The binder covered a largely hydrophobic surface on a ComF family protein from Flammeovirga, made mostly of short helices and the loops beside them. Aromatic side chains were plentiful there, mixed with a few polar and acidic groups. The binder was a 114-residue nanobody, numbered here sequentially along its chain rather than by an antibody scheme.

Target sequence: MLTLSKVFNSICYTIFPPTCLHCEELLRSGEEYLYFSCYAELPLNNGSWISPQQNNIRDRLDQEVNMATSLFFYTSDNIVQSLIHHLKYKDLPKIGAWMVDHFVFPCDSIYSKSIDLITSIPLHPKKQKQRGYNQLDKFCERLSKRWDVQYDPEVLIRKKHSTSQTKKSKIERLKSLEGVFEINASKRKNIQKKHILIIDDVITTGSTIKSVTYLLKEGGVNDVSILSMSVVF

Starting nanobody: QVQLQESGGGLVQAGGSLRLSCAASGSIFSYMIIGWYRQAPGKQREFVAISYFGHQFSAGSVKGRFTISRDNAKNTVYLQMNSLEPEDTAVYYCNVRLGINRYWGQGTQVTVSA

Computed backbone of the complex, before any changes:
Amino acid sequence: MLTLSKVFNSICYTIFPPTCLHCEELLRSGEEYLYFSCYAELPLNNGSWISPQQNNIRDRLDQEVNMATSLFFYTSDNIVQSLIHHLKYKDLPKIGAWMVDHFVFPCDSIYSKSIDLITSIPLHPKKQKQRGYNQLDKFCERLSKRWDVQYDPEVLIRKKHSTSQTKKSKIERLKSLEGVFEINASKRKNIQKKHILIIDDVITTGSTIKSVTYLLKEGGVNDVSILSMSVVF
Amino acid sequence: QVQLQESGGGLVQAGGSLRLSCAASGSIFSYMIIGWYRQAPGKQREFVAISYFGHQFSAGSVKGRFTISRDNAKNTVYLQMNSLEPEDTAVYYCNVRLGINRYWGQGTQVTVSA
């Protein structure tokens, strides 16, 4: 006997069939987000999984992190750009959990027994309002469940500005790039002597990760590692 | 460098089966992303199947008929092809991805007669 839900879904697929986020081909049963050819051609950064302590990501970070890995290479107009764009701007936060389910298992032996705490780069409050979610949350929540490691998105917060923005000097505004983040005071005790894994969506120059790594180490963290969805190649 | 050797091609009648093998050199075989592609005369090369860290995925055109599998002890990936059709006739290539590098085998001919 057909259920009303199955009849409704069949009608919806006829009128509004799901398509690949990259090539726009119609998706078949069992395909999520990507058509099979796009899925097969995902630019996986499996080299970083083989050598998490000796790779180009860690070099870009001036060897300041313990281990550095990414799932994908990011380039202009590639499949990964399409995934990240939809994650950020098209109300598809579940792409993050899908990435964990499909691509993170090579990192299990790297991180599951060595990481004490997972945290993410905090989203600017304006972007949080615009999107209605932090694009990293579903990814981090699924990692936390997978590895049985605490996820705390509030370890890092964006610095509050001075009591008046109109009094901030031009020099202070130029310096604020390195002073964008601070450790949440309520979390300082919990991070002491821990190995923290930072999650980010795209590593470009690595300047954000270096800044945050410095803060965490000055705050008493023992080790910092990074897992990103992608790295610009 | 990674070297690839495909084998197991040949002539088979429609409805029949073949198993292709791809032997890959290298001590880090379990980290390799290994796939099968095919190219029929006058056509562009197309994806067939991929083996990726406990995942197996096949193109829609061969789903349910072709199965990829991996034997890490023998450094070998297999493509089991069942219910073969004349349109499956092509040169089949093994492809390995490791980091940014891609490696291709020489190919093995599969011919399916009506």

Every structure here was modeled, and every verdict on binding is a prediction drawn from those models, not a measurement. Each mutant was built on the running best and compared with it.

## Mutant 1: Leu98

L98Y, in CDR3, was predicted to be harmful. The binder's Leu98 had packed against the target's Ile50, a natural pairing of aliphatic side chains. With the larger tyrosine, the complex could not be modeled reliably, so no new contacts could explain the result. The starting design remained the running best.

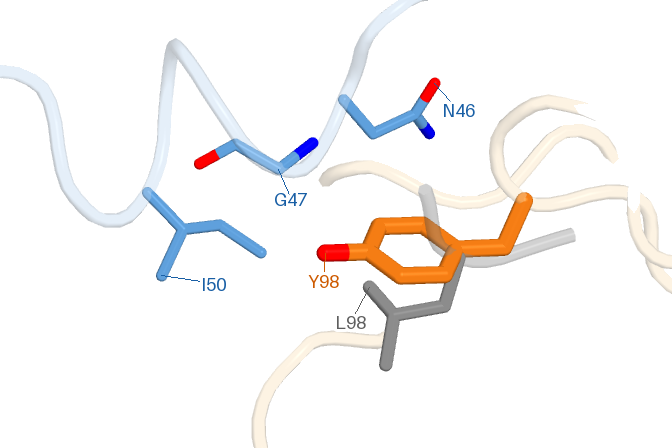
L98Y beside target residues Asn46, Gly47 and Ile50, with the old side chain in gray, the new one in orange and the target's residues in blue. In every panel, a dashed line is a polar contact in that particular model; the text follows the consensus of the predictions, so the two can differ.

## Mutant 2: CDR1 and CDR2

Together, M32L, I33P, F53L and F57P were predicted to be harmful. The binder's Met32 had only grazed the target's Asn46, while its Ile33 lay against Leu44 and Asn46. Its Phe53 had covered the target's Trp49, Phe105 and Pro106, and its Phe57 had covered Phe36 and Tyr39. No dependable pose emerged. Removing two rings and adding two backbone-constraining prolines may have been costly, but no single change could be blamed, and all were dropped.

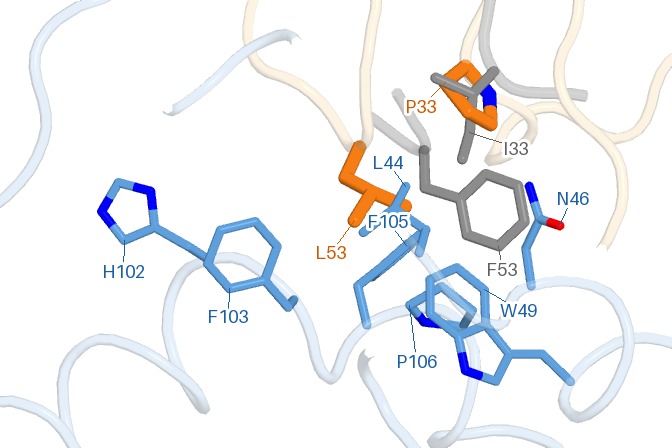
F53L and I33P with target residues including Leu44, Asn46, Trp49, Phe105 and Pro106.

## Mutant 3: CDR2 and Ile100

The combination of Y52R, F53Y, F57E and I100M was predicted to be harmful and was discarded. The binder's Tyr52 had packed on the target's Leu44, Trp49, Phe103 and Phe105 and hydrogen-bonded to the Phe103 backbone. Arginine kept only Phe103 of these, adding contact with Tyr39 and hydrogen bonds to Tyr39 and the His102 backbone. The binder's Tyr53 lost the target's Trp49 and its Glu57 lost Tyr39, while Met100 kept isoleucine's partners, Phe73 and Phe233. The new polar bonds apparently did not repay the lost aromatic packing.

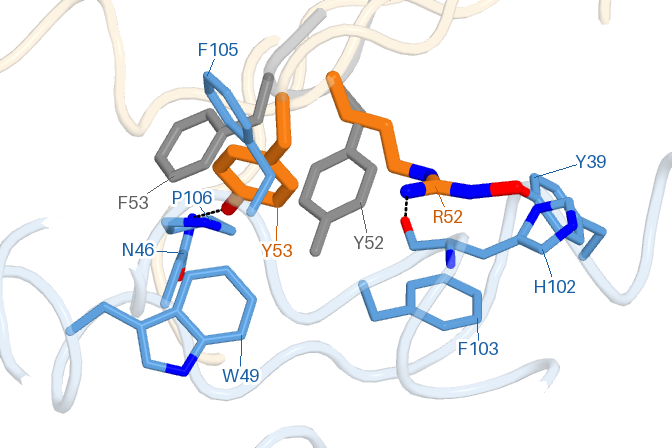
Y52R and F53Y among target residues including Tyr39, Trp49, His102, Phe103 and Phe105.

## Mutant 4: Arg102

R102H, in CDR3, was predicted to be very harmful. The binder's Arg102 had formed a salt bridge with the target's Glu41. Histidine is shorter and mostly uncharged at neutral pH, so it probably could not replace that bridge, although the model was too uncertain to show this. Arginine stayed.

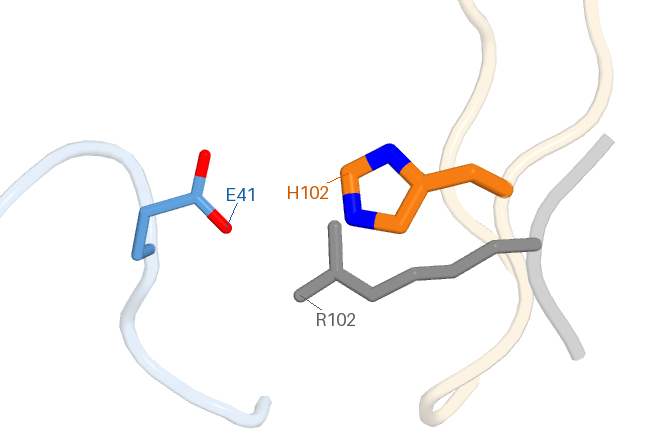
R102H next to the target's Glu41.

## Mutant 5: Phe53

On its own, F53Y was predicted to be harmful. The binder's new tyrosine still rested on the target's Phe105 and Pro106 but, as in mutant 3, no longer on Trp49. The added hydroxyl may have suited this nonpolar patch poorly and shifted the ring. Phenylalanine was retained.

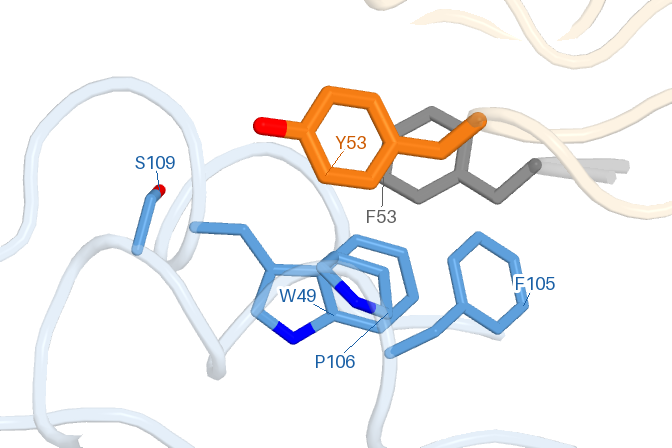
F53Y with target residues Trp49, Phe105, Pro106 and Ser109.

## Mutant 6: Phe57 and Arg97

Pairing F57V with R97M was predicted to be very harmful. Valine offers far less surface than the binder's Phe57 had laid on the target's Phe36 and Tyr39. Methionine cannot donate the hydrogen bonds that the binder's Arg97 had made to the backbone of the target's Ala40 and Leu42. Either loss could have mattered, but the mutant had no trustworthy pose and was set aside.

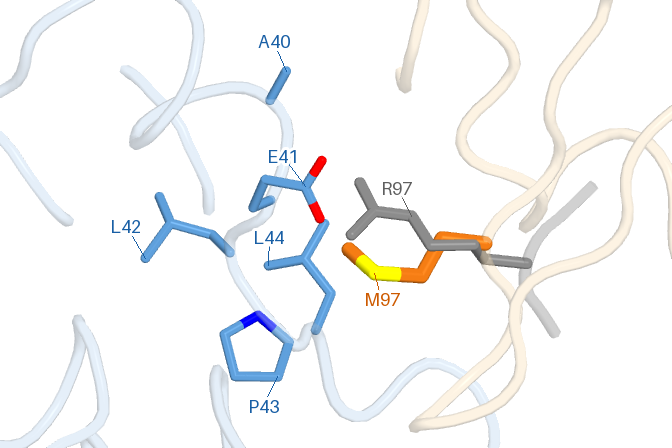
R97M beside the target stretch from Ala40 to Leu44.

## Mutant 7: His55

H55M, in CDR2, was predicted to be harmless, with no real gain. The binder's His55 had packed on the target's Phe105, whereas methionine leaned on His102. The binder's Tyr52 also lost touch with Phe105. The position seemed to tolerate a change of partner, and the running best stayed as it was.

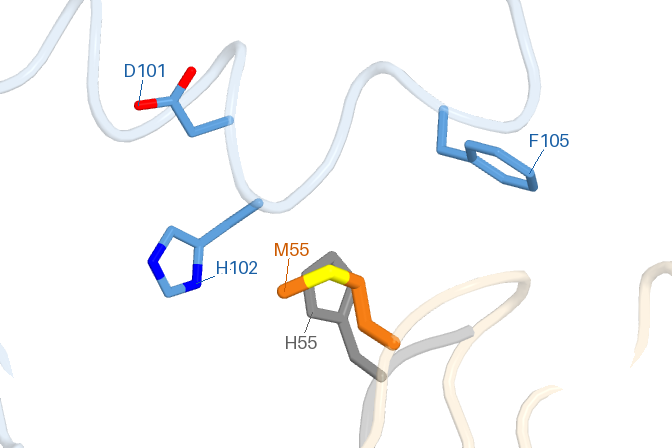
H55M near target residues Asp101, His102 and Phe105.

## Mutant 8: Ile28

I28F, in CDR1, was predicted to be helpful. The binder's Ile28 had scarcely reached the target's Ile50, but phenylalanine packed against it, plausibly because the longer, broader side chain closed a hydrophobic gap. The binder's Tyr52 also gained packing on the target's Tyr39. This mutant became the running best.

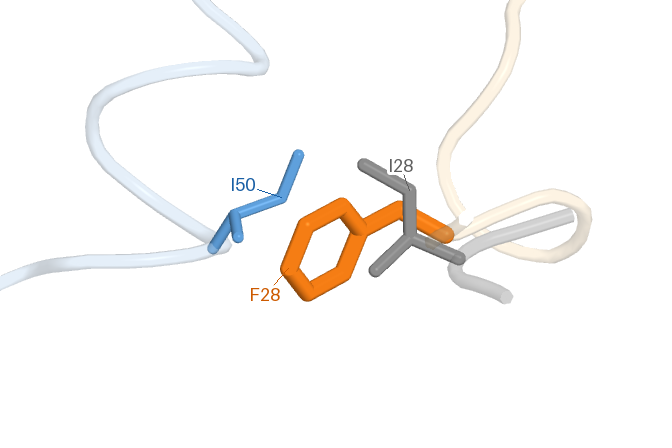
I28F beside the target's Ile50.

## Mutant 9: Ile100

The prediction for I100L, in CDR3, was harmless but no better. Leucine touched the target's Phe73 and Phe233 just as isoleucine had, suggesting that the branching of this hydrophobic side chain mattered little. The change was not carried forward.

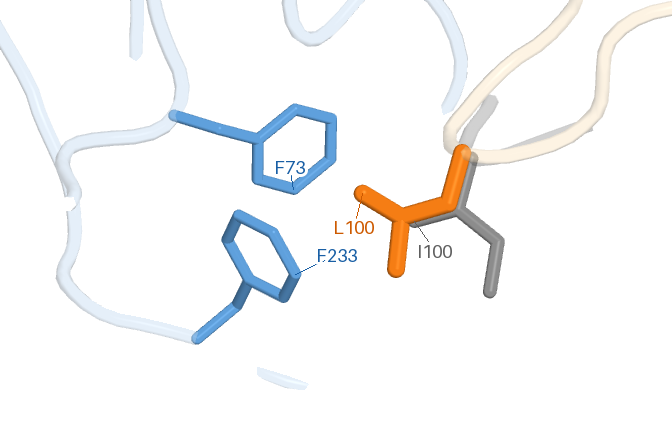
I100L with the target's Phe73 and Phe233.

## Mutant 10: All three CDRs

F28N, F57P, L98D and I100L were predicted to be harmful as a set. The binder's Asn28 still met the target's Ile50, though with a smaller, polar side chain, and its Pro57 kept Tyr39 but lost Phe36. Its Asp98 traded packing on the target's Ile50 for a hydrogen bond to Asn46, while Leu100 kept the same partners. Elsewhere, the binder gained two hydrogen bonds to the target's backbone and lost one to Asn46. Thinner hydrophobic coverage was a likely cause, and none of the changes was kept.

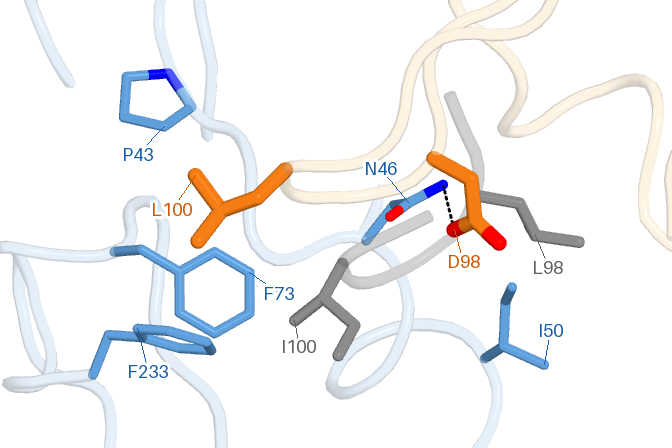
I100L and L98D with target residues Pro43, Asn46, Ile50, Phe73 and Phe233.

## Mutant 11: His55 and Arg97

H55N with R97K was predicted to be very harmful. Asparagine removed the binder ring that had touched the target's Phe105. Lysine preserved the positive charge but lacked arginine's forked tip, which had bonded to the backbone of the target's Ala40 and Leu42. Without a credible pose, the cause remained unclear, and the running best stood.

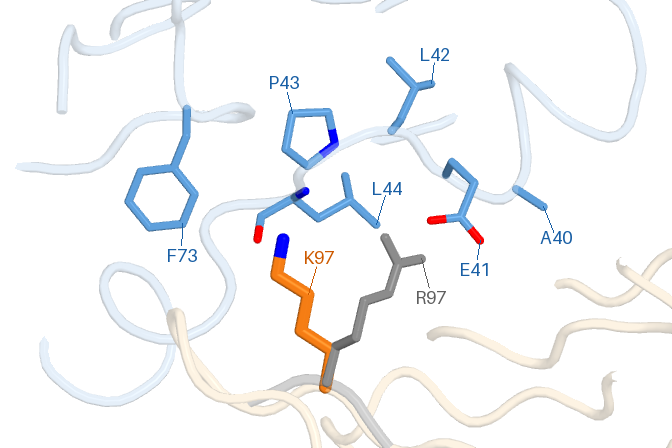
R97K, with the mutant laid onto the earlier design's pose, beside target residues Ala40 to Leu44 and Phe73.

## Mutant 12: His55 and Phe57

Combining H55N and F57Y was also predicted to be very harmful. The binder's Asn55 had left the target's Phe105 and merely brushed Ser29, Gly30 and Glu31. Its Tyr57 lay on the target's Arg28 and Glu31 instead of Phe36 and Tyr39. The binder also lost packing on the target's Ala40, Leu44 and Trp49. This suggested a shift in the whole pose, and the pair was rejected.

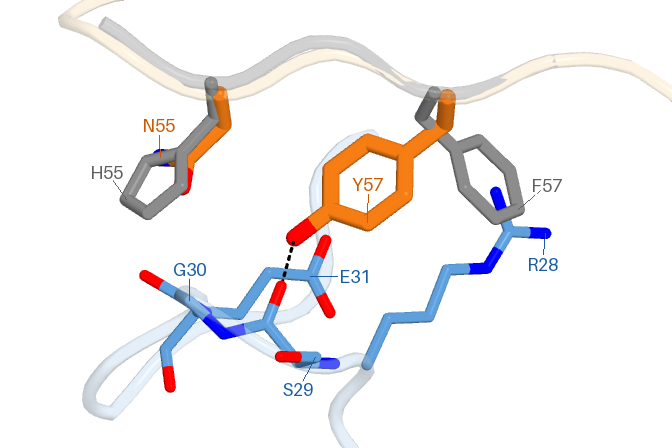
F57Y and H55N near target residues Arg28 to Glu31, with the old binder laid onto the new pose.

## Mutant 13: Positions 32, 55, 97 and 98

M32L, H55N, R97K and L98Y were together predicted to be helpful, giving a new running best. The binder's Leu32, like methionine, hardly touched the target's Asn46. Its Asn55 exchanged packing on the target's Phe105 for a hydrogen bond to His102. Its Lys97 gave up arginine's hydrogen bonds and lay along the target's Glu41 and Leu42, while Tyr98 covered both Asn46 and Ile50.

Elsewhere, the binder's Tyr31 gained the target's Phe105 and Pro106, and its Phe57 gained Glu31. Losses included the hydrogen bond from the binder's Tyr37 to the target's Glu41. Broader packing may have outweighed those losses. All four changes had appeared in poorer mutants, so their value seemed to depend on context, and none could be credited alone.

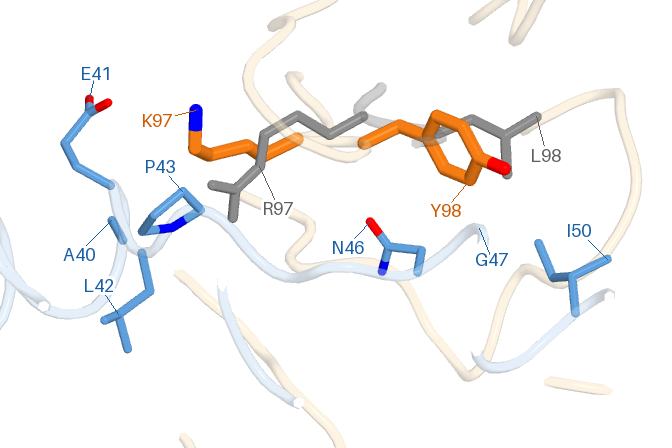
R97K and L98Y with target residues including Glu41, Leu42, Asn46 and Ile50.

## Mutant 14: Ile34 and Phe57

I34A with F57Y was predicted to be helpful, and both were carried forward. Binder position 34, in CDR1, made no steady contact with the target before or after. The binder's Tyr57 packed on the target's Glu31, Phe36 and Tyr39, as phenylalanine had, avoiding the displacement seen in mutant 12. The contacts therefore did not explain the gain or show which change produced it.

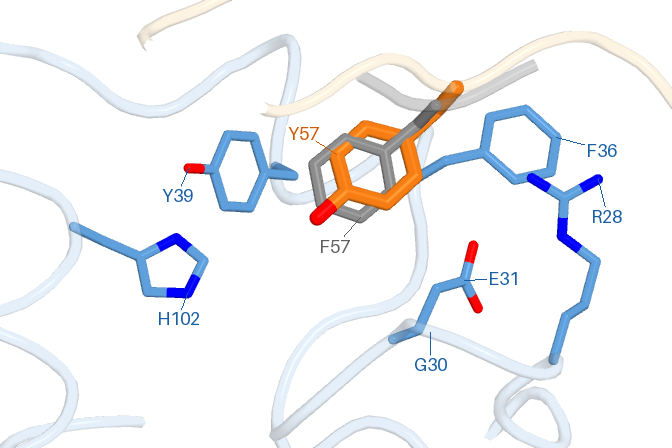
F57Y among target residues including Glu31, Phe36 and Tyr39.

## What the predictions favored

Mutant 14 was the best design overall, carrying I28F, M32L, I34A, H55N, F57Y, R97K and L98Y. It was predicted to bind far better than the start, with moderate confidence in the modeled interface.

Final nanobody: QVQLQESGGGLVQAGGSLRLSCAASGSFFSYLIAGWYRQAPGKQREFVAISYFGNQYSAGSVKGRFTISRDNAKNTVYLQMNSLEPEDTAVYYCNVKYGINRYWGQGTQVTVSA

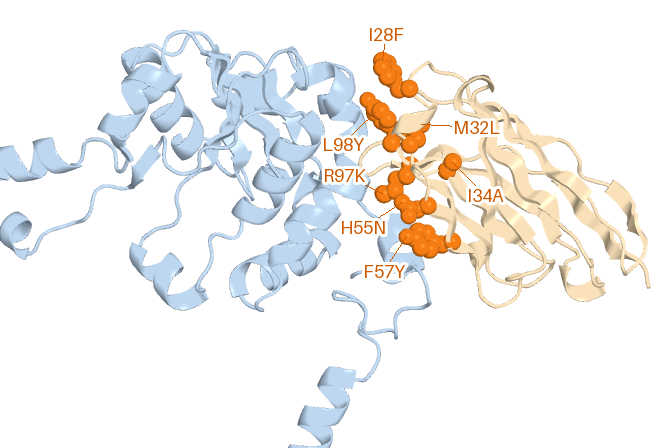
The whole final complex, with the target in pale blue, the binder in pale orange and the side chains that differ from the start as orange spheres.

The predictions favored aromatic side chains over this target's hydrophobic patches. The binder's Phe28 and Tyr98 covered the target's Ile50, and its Tyr31, Tyr52 and Phe53 gathered around Phe105. Its Phe47 and Tyr57 covered the target's Phe36, with Tyr57 also reaching Tyr39.

Among polar contacts, the predictions favored keeping the binder's Arg102 paired with the target's Glu41. The backbone at binder positions 31 and 99 hydrogen-bonded to the target's Asn46 in both the starting and final designs. Positions 55 and 100 each tolerated a hydrophobic substitute, whereas Asn55, Tyr57, Lys97 and Tyr98 were favored only in particular combinations.

The models argued against histidine at binder position 102 and tyrosine at 53. Less directly, since these were tried only in groups, they argued against prolines at 33 or 57 and against replacing the rings at 28, 52 or 57 with small or charged side chains.